The target is a Roadblock/LAMTOR2 domain-containing protein from unclassified Chloroflexota.

Target sequence: MRRVFDELVKTEGVIGGLLVGRDGLVIQTMMIEGDDAEILGALAANMFDTITKTTQRLGIGPLKDTIIEAQNGSLLMCNAAEQVMIAICQQPVRLGEVRLAMLKAARLVEKEFQS

Starting minibinder: MRDFFDRLGGPPPENVIRVRIRLEDGTEIELNFPKISDDGDFAPDFFVYVRNPDSDRYEPIPLRDFAEEVAKLLGELTIFAAVLARR

The two are predicted to dock like this:
């Protein structure tokens, strides 16, 4: 489980990571500690749920991953088994690289939970 | 650069929050939200644009049809950013 963040931590621009349950329960963190991790995890889970419900309302199919961008930062999220993997990024960042690293991390989580 | 996310370059404008969504079937959607205005309702003419990777076309959907979802995302993101800034 600790190794799931190895690729993310090496990726330029990544300043934090979370693996959270759909209920917002924090399972593991990277570069985020203390009470902040629980608050950030709950908020991220809610945002991911909102986006998921939006795709359902649109009738456009299952969500794979999502990026929320603001001027100074980005938040990437994807499914990881029945959990949510979150990467927090700051410029300069190559979001395509972060996305690939996050998807690799998510696959490691899936392997851990399935086998 | 062929990856949709790599080709967009820099960040969105200061008054915009951009949400990009990829679906399992490869469909890619881009939503651009204004940050919360003064007393504000979203402008009635604002649209959520959905990009279909197969056709490279954007299809507009009125933002007012998603006002509740937009308000939740903006509120949660605002608190999220504030927590990060206090660290």
């Amino acid at each position: 489980m600790r190794r799931v963040f190895d690729e993310l931590v090496k990726t330029e621009g990544v300043i934090g990571g979370l693996l959270v349950g759909r209920d917002g329960l924090v399972i593991q963190t990277m570069m985020i500690e203390g009470d902040d991790a629980e608050i950030l995890g709950a908020l991220a889970a809610n945002m991911f749920d909102t986006i998921t419900k939006t795709t359902q309302r649109l009738g456009i199919g299952p969500l794979k991953d999502t990026i929320i961008e603001a001027q100074n930062g980005s938040l990437l999220m994807c499914n990881a088994a029945e959990q949510v993997m979150i990467a927090i990024c700051q410029q300069p960042v190559r979001l395509g690289e972060v996305r690939l690293a996050m998807l690799k991390a998510a696959r490691l989580v899936e392997k851990e939970f399935q086998s | 650069m062929r990856d949709f996310f790599d080709r967009l370059g820099g960040p969105p404008p200061e008054n915009v929050i951009r949400v990009r969504i990829r679906l399992e079937d490869g469909t890619e959607i881009e939503l651009n939200f204004p940050k919360i205005s003064d007393d504000g309702d979203f402008a009635p003419d604002f649209f959520v644009y959905v990009r279909n990777p197969d056709s490279d076309r954007y299809e507009p959907i009125p933002l007012r049809d998603f006002a509740e979802e937009v308000a939740k995302l903006l509120g949660e993101l605002t608190i999220f950013a504030a927590v990060l800034a206090r660290r």

All structures and binding outcomes here were predicted by computer, not measured.

The first mutant put valine in place of binder Pro44, which had no steady target contact, and leucine in place of Phe66, which lay against target Thr54 and Leu58. Predicted binding was about unchanged, so the starting design remained the baseline. Leu66 kept only the Leu58 contact, and Val44 gained none.

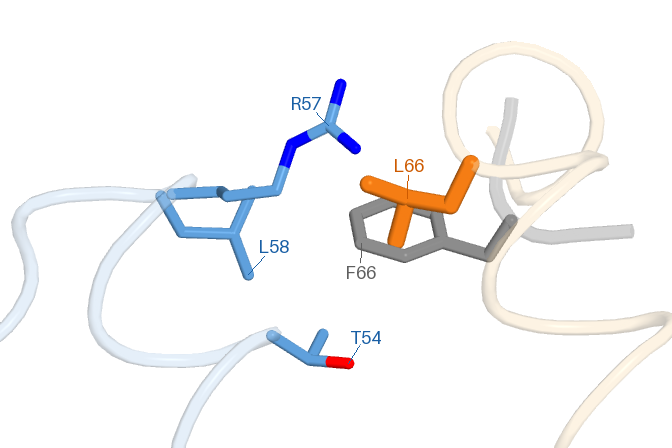
Leucine in place of Phe66 near target Thr54, Arg57 and Leu58, with the old side chain gray, the new one orange and target residues blue. Each close-up shows one of several predicted models, with close polar atoms joined by dashes; the discussion ignores those that don't recur across predictions.

Next came tryptophan in place of strand residue Arg20, which salt-bridged target Glu69, and phenylalanine in place of helix residue Val83, which touched target Asp36 and Leu40. The pair was predicted to boost binding and became the baseline. Trp20 kept the backbone hydrogen bonds, rested on target Ile67 and hydrogen-bonded to Glu69, while Phe83 also reached target Ile88. Either ring may have helped by burying more nonpolar surface.

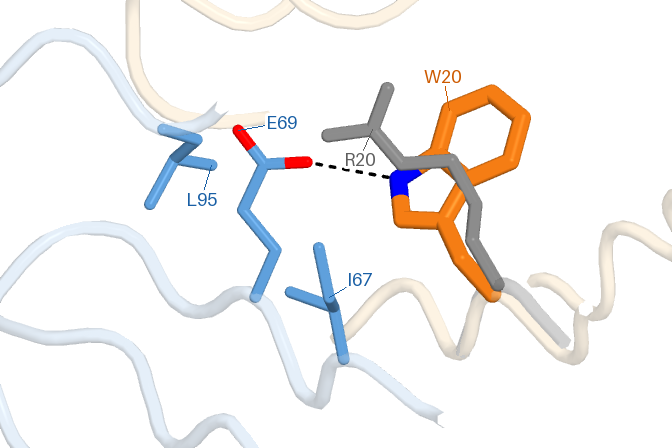
Tryptophan in place of Arg20, with target Ile67, Glu69 and Leu95.

Alanine went in place of Arg18, also salt-bridged to target Glu69, and arginine in place of Ile29, which grazed target Ile60. This mutant came out behind in the prediction. Ala18 kept its backbone hydrogen bond but lost the charge pair, a plausible cost, although Arg29 also put a charge near a hydrophobic residue.

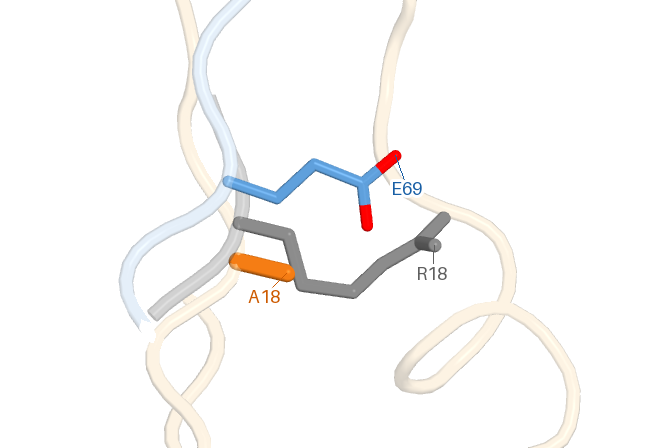
Alanine in place of Arg18, with target Glu69.

A single mutation put serine in place of the binder's own Glu69, a helix residue that touched target Thr54 and salt-bridged Arg57. The model rated it more likely to bind, and it was kept. Ser69 hydrogen-bonded to both residues, suggesting that a short polar group fitted this target helix better than a long charged one.

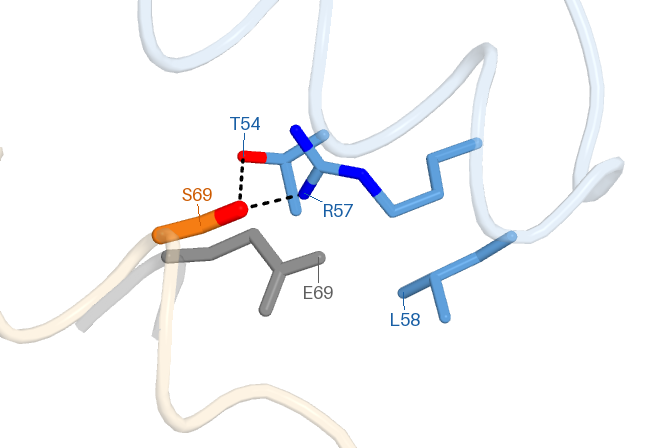
Serine in place of binder Glu69, with target Thr54, Arg57 and Leu58.

On the same binder helix, leucine went in place of Lys72, hydrogen-bonded to target Thr50, and methionine in place of Leu84, which met target Asn72 and Gly73. Together they came out ahead in the prediction and joined the baseline. Leu72 still touched Thr50, without the hydrogen bond. Met84 extended to target Ile88 and Gln90, perhaps filling space that leucine could not.

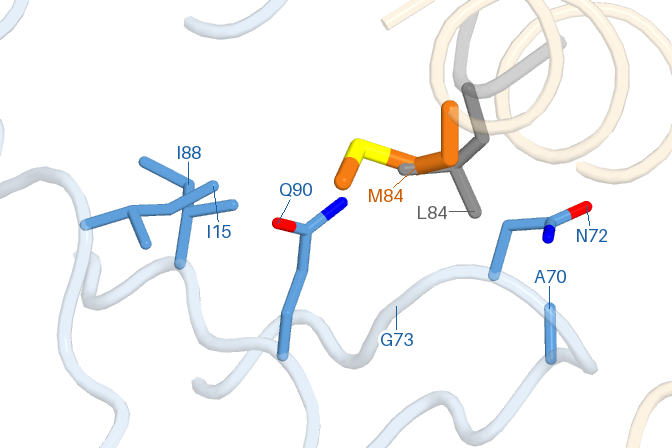
Methionine in place of Leu84, with target residues including Asn72, Gly73, Ile88 and Gln90.

Glutamate then returned in place of Ser69, the hydrogen-bond partner of target Thr54 and Arg57. Predicted binding fell sharply. The Arg57 salt bridge came back, but binder residues 66 and 69 lost Thr54, and Leu72 and Leu73 lost target Thr50. The longer side chain probably disturbed the fit between the helices.

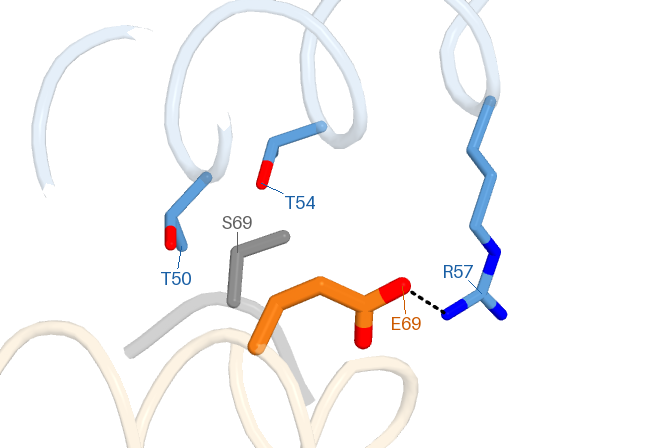
Glutamate in place of Ser69, with target Thr50, Thr54 and Arg57.

Another mutant had aspartate in place of Arg22, which touched target Asp65 and sat near the like-charged Arg99, and alanine in place of Val70, which had no steady contact. It was more likely to bind, by the model, and became the baseline. Asp22 salt-bridged Arg99, and Ala70 stayed off the target. Turning repulsion into attraction may explain the gain, despite the new like charge beside Asp65.

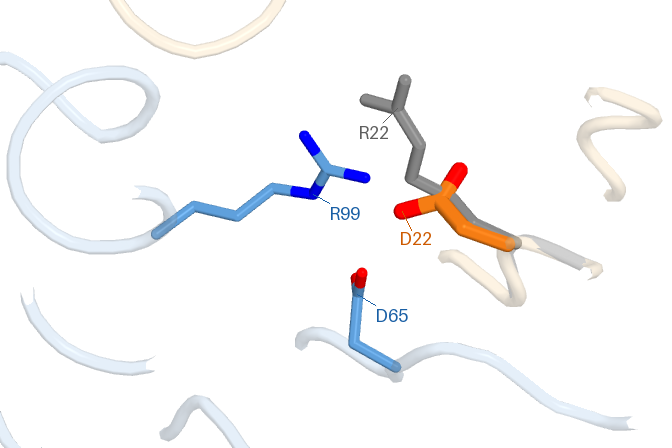
Aspartate in place of Arg22, with target Asp65 and Arg99.

Three mutations came together: tryptophan in place of Leu23, arginine in place of Glu24 and methionine in place of Ile79. Leu23 had touched target Ile60 and Leu63, Glu24 had met Pro62 and Lys64, and Ile79 had met Leu43. The mutant came out far behind in the prediction, and the model could not place it reliably. Crowding by tryptophan or repulsion between Arg24 and Lys64 was possible, but there were no dependable contacts to check.

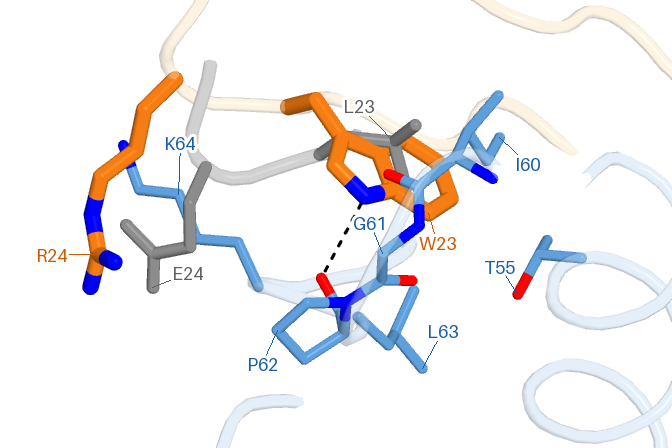
Tryptophan in place of Leu23 and arginine in place of Glu24, with target Thr55 and the stretch from Ile60 to Lys64.

Leucine went in place of both Phe5, which rested on target Leu95, and Asn15, which brushed target Gln71. The pair was predicted to diminish binding greatly. Neither leucine held a steady contact, so the binder's opening loop may have lost an anchor.

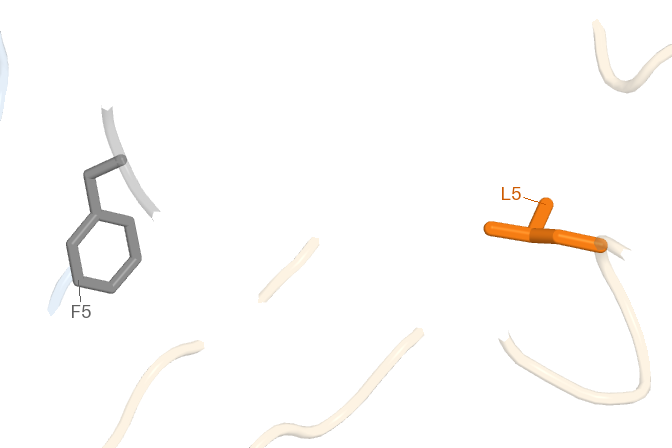
Leucine in place of Phe5, with the old binder laid onto the new pose and no target residue close enough to draw.

Glutamate in place of Asp22, the partner of target Arg99, was combined with leucine in place of Ala85, which skimmed target Asn72. This mutant was much less likely to bind, by the model. Glu22 kept the salt bridge and backbone bonds, and Leu85 settled against Asn72, so the contacts did not explain the drop.

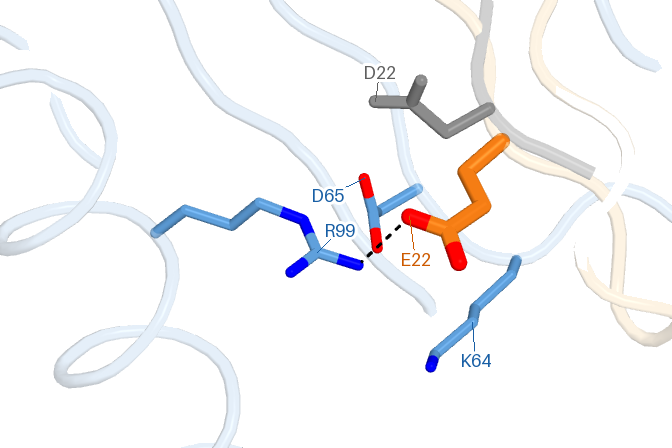
Glutamate in place of Asp22, with target Lys64, Asp65 and Arg99.

Lysine went in place of Leu23, which met target Ile60 and Leu63, and leucine in place of Phe83, which met target Asp36 and Leu40. The prediction put this pair far behind. Lys23 hydrogen-bonded to the Ile60 backbone but lost Leu63, and Leu83 only grazed the target. Both mutations probably weakened hydrophobic packing.

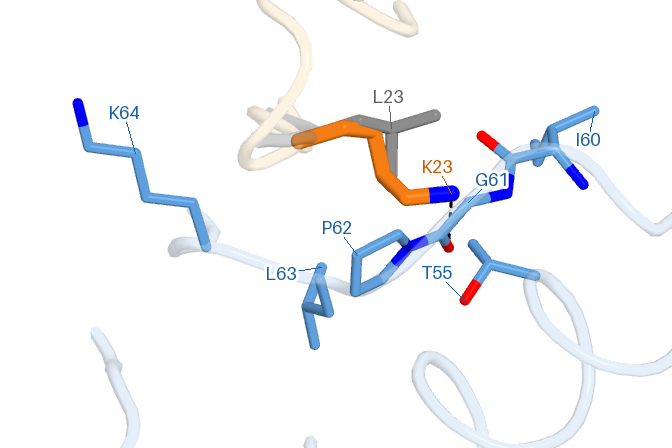
Lysine in place of Leu23, with target residues including Ile60, Gly61 and Leu63.

The next mutant carried glutamate in place of Arg18, backbone-bonded to target Glu69, and tryptophan in place of Ala85, at the edge of target Asn72. Binding was predicted to diminish steeply. Glu18 set a negative charge beside Glu69, and Trp85 lay against Asn72. Repulsion or excess bulk at position 85 could have been responsible.

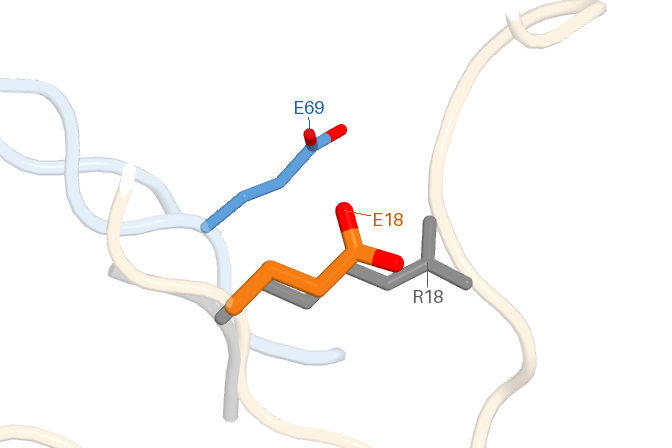
Glutamate in place of Arg18, with target Glu69.

Arginine went in place of Asp6, aspartate in place of Gly9 and methionine in place of Arg87. Of these loop residues, only Arg87 had steady contacts, touching target Ile15 and salt-bridging Asp36. The trio was predicted to boost binding and was carried forward. Asp9 met target Arg94 and hydrogen-bonded to the backbone of Leu95 and Gly96, Met87 kept only Ile15, and Arg6 stayed free. The new attachment at Asp9 may have outweighed the lost salt bridge.

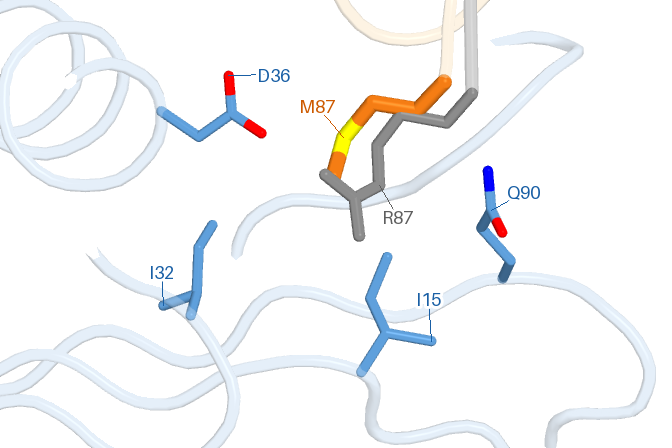
Methionine in place of Arg87, with target Ile15, Ile32, Asp36 and Gln90.

On this baseline, glutamate was again tried in place of Ser69, still hydrogen-bonded to target Thr54 and Arg57. By the model, it was far less likely to bind. Glu69 salt-bridged Arg57 but lost Thr54, again suggesting that close fit mattered more here than charge pairing.

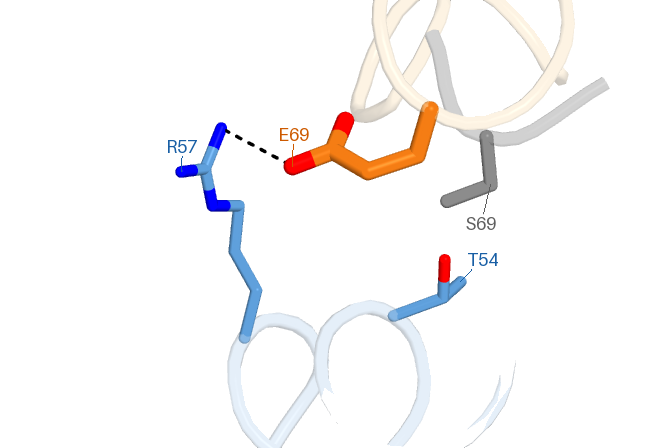
Glutamate in place of Ser69, with target Thr54 and Arg57.

Leucine went in place of both Pro12, which touched target Gln91, and Glu76, which lay against target Leu43, Asn46 and Met47. The mutant came out far behind in the prediction. Leu76 kept the same neighbors, while Leu12 took over target Glu69 and Ala70 from binder Pro13. A shifted loop or the loss of a polar group near Asn46 may have hurt.

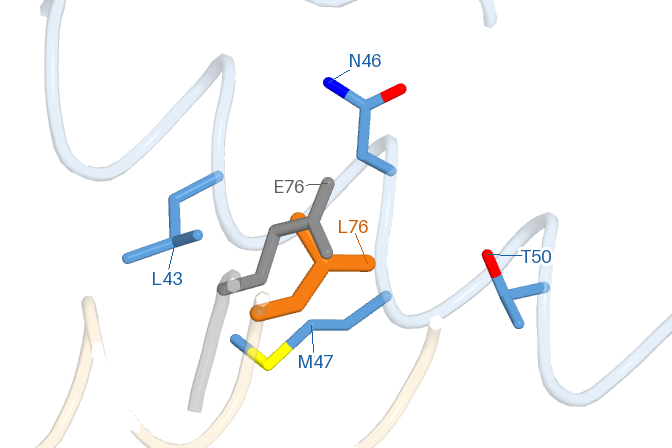
Leucine in place of Glu76, with target Leu43, Asn46, Met47 and Thr50.

Leucine in place of Pro12, the neighbor of target Gln91, was also paired with alanine in place of Arg7, which had no steady contact. This was predicted to diminish binding, though less severely. Ala7 made no steady contact, and Leu12 again displaced Pro13, hinting that proline's rigidity had helped position the loop.

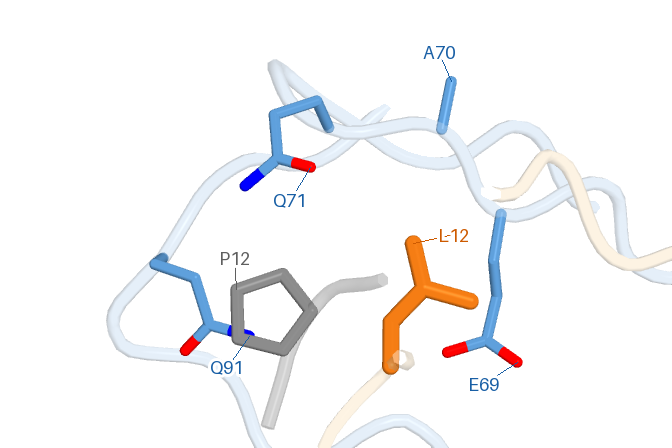
Leucine in place of Pro12, with target Glu69, Ala70, Gln71 and Gln91.

The best design overall carried Arg6, Asp9, Trp20, Asp22, Ser69, Ala70, Leu72, Phe83, Met84 and Met87. It came out far ahead of the start in the prediction, with a confidently modelled interface.

Final sequence: MRDFFRRLDGPPPENVIRVWIDLEDGTEIELNFPKISDDGDFAPDFFVYVRNPDSDRYEPIPLRDFAESAALLLGELTIFAAFMARM

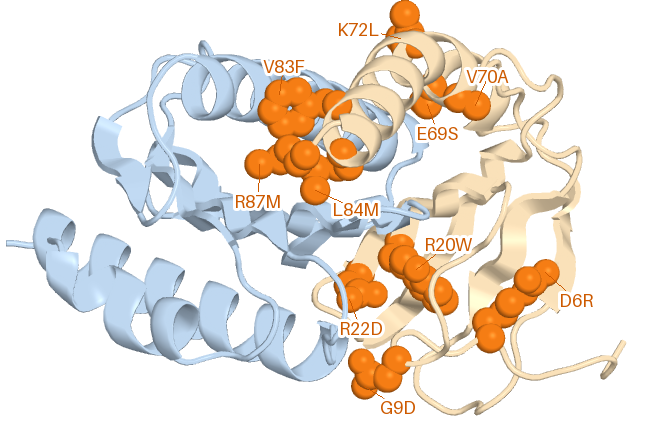
The final complex, with the target pale blue, the binder pale orange and side chains that differ from the start as orange spheres.

The predictions favored a binder strand, residues 18 to 24, backbone-paired with the target from Pro62 to Glu69. Its preferred side chains were arginine at 18 beside target Glu69, tryptophan at 20 over Ile67, aspartate at 22 facing Arg99, and leucine at 23 against Ile60 and Leu63.

On the binder helix, they favored hydrophobic residues at 72, 73, 77, 80, 83 and 84, covering the target from Leu40 to Ile51 and the nearby strands. The best design also kept Glu76, and its loop attached through Asp9 near target Arg94. Small, polar serine at 69, facing target Thr54 and Arg57, had the firmest support, since only that position was tested alone.

The clearest thing to avoid was glutamate at binder position 69. With less certainty, because the mutations came in groups, the predictions also disfavored losing Phe5, Pro12 or Arg18, putting charge or bulk at 23, and enlarging Ala85.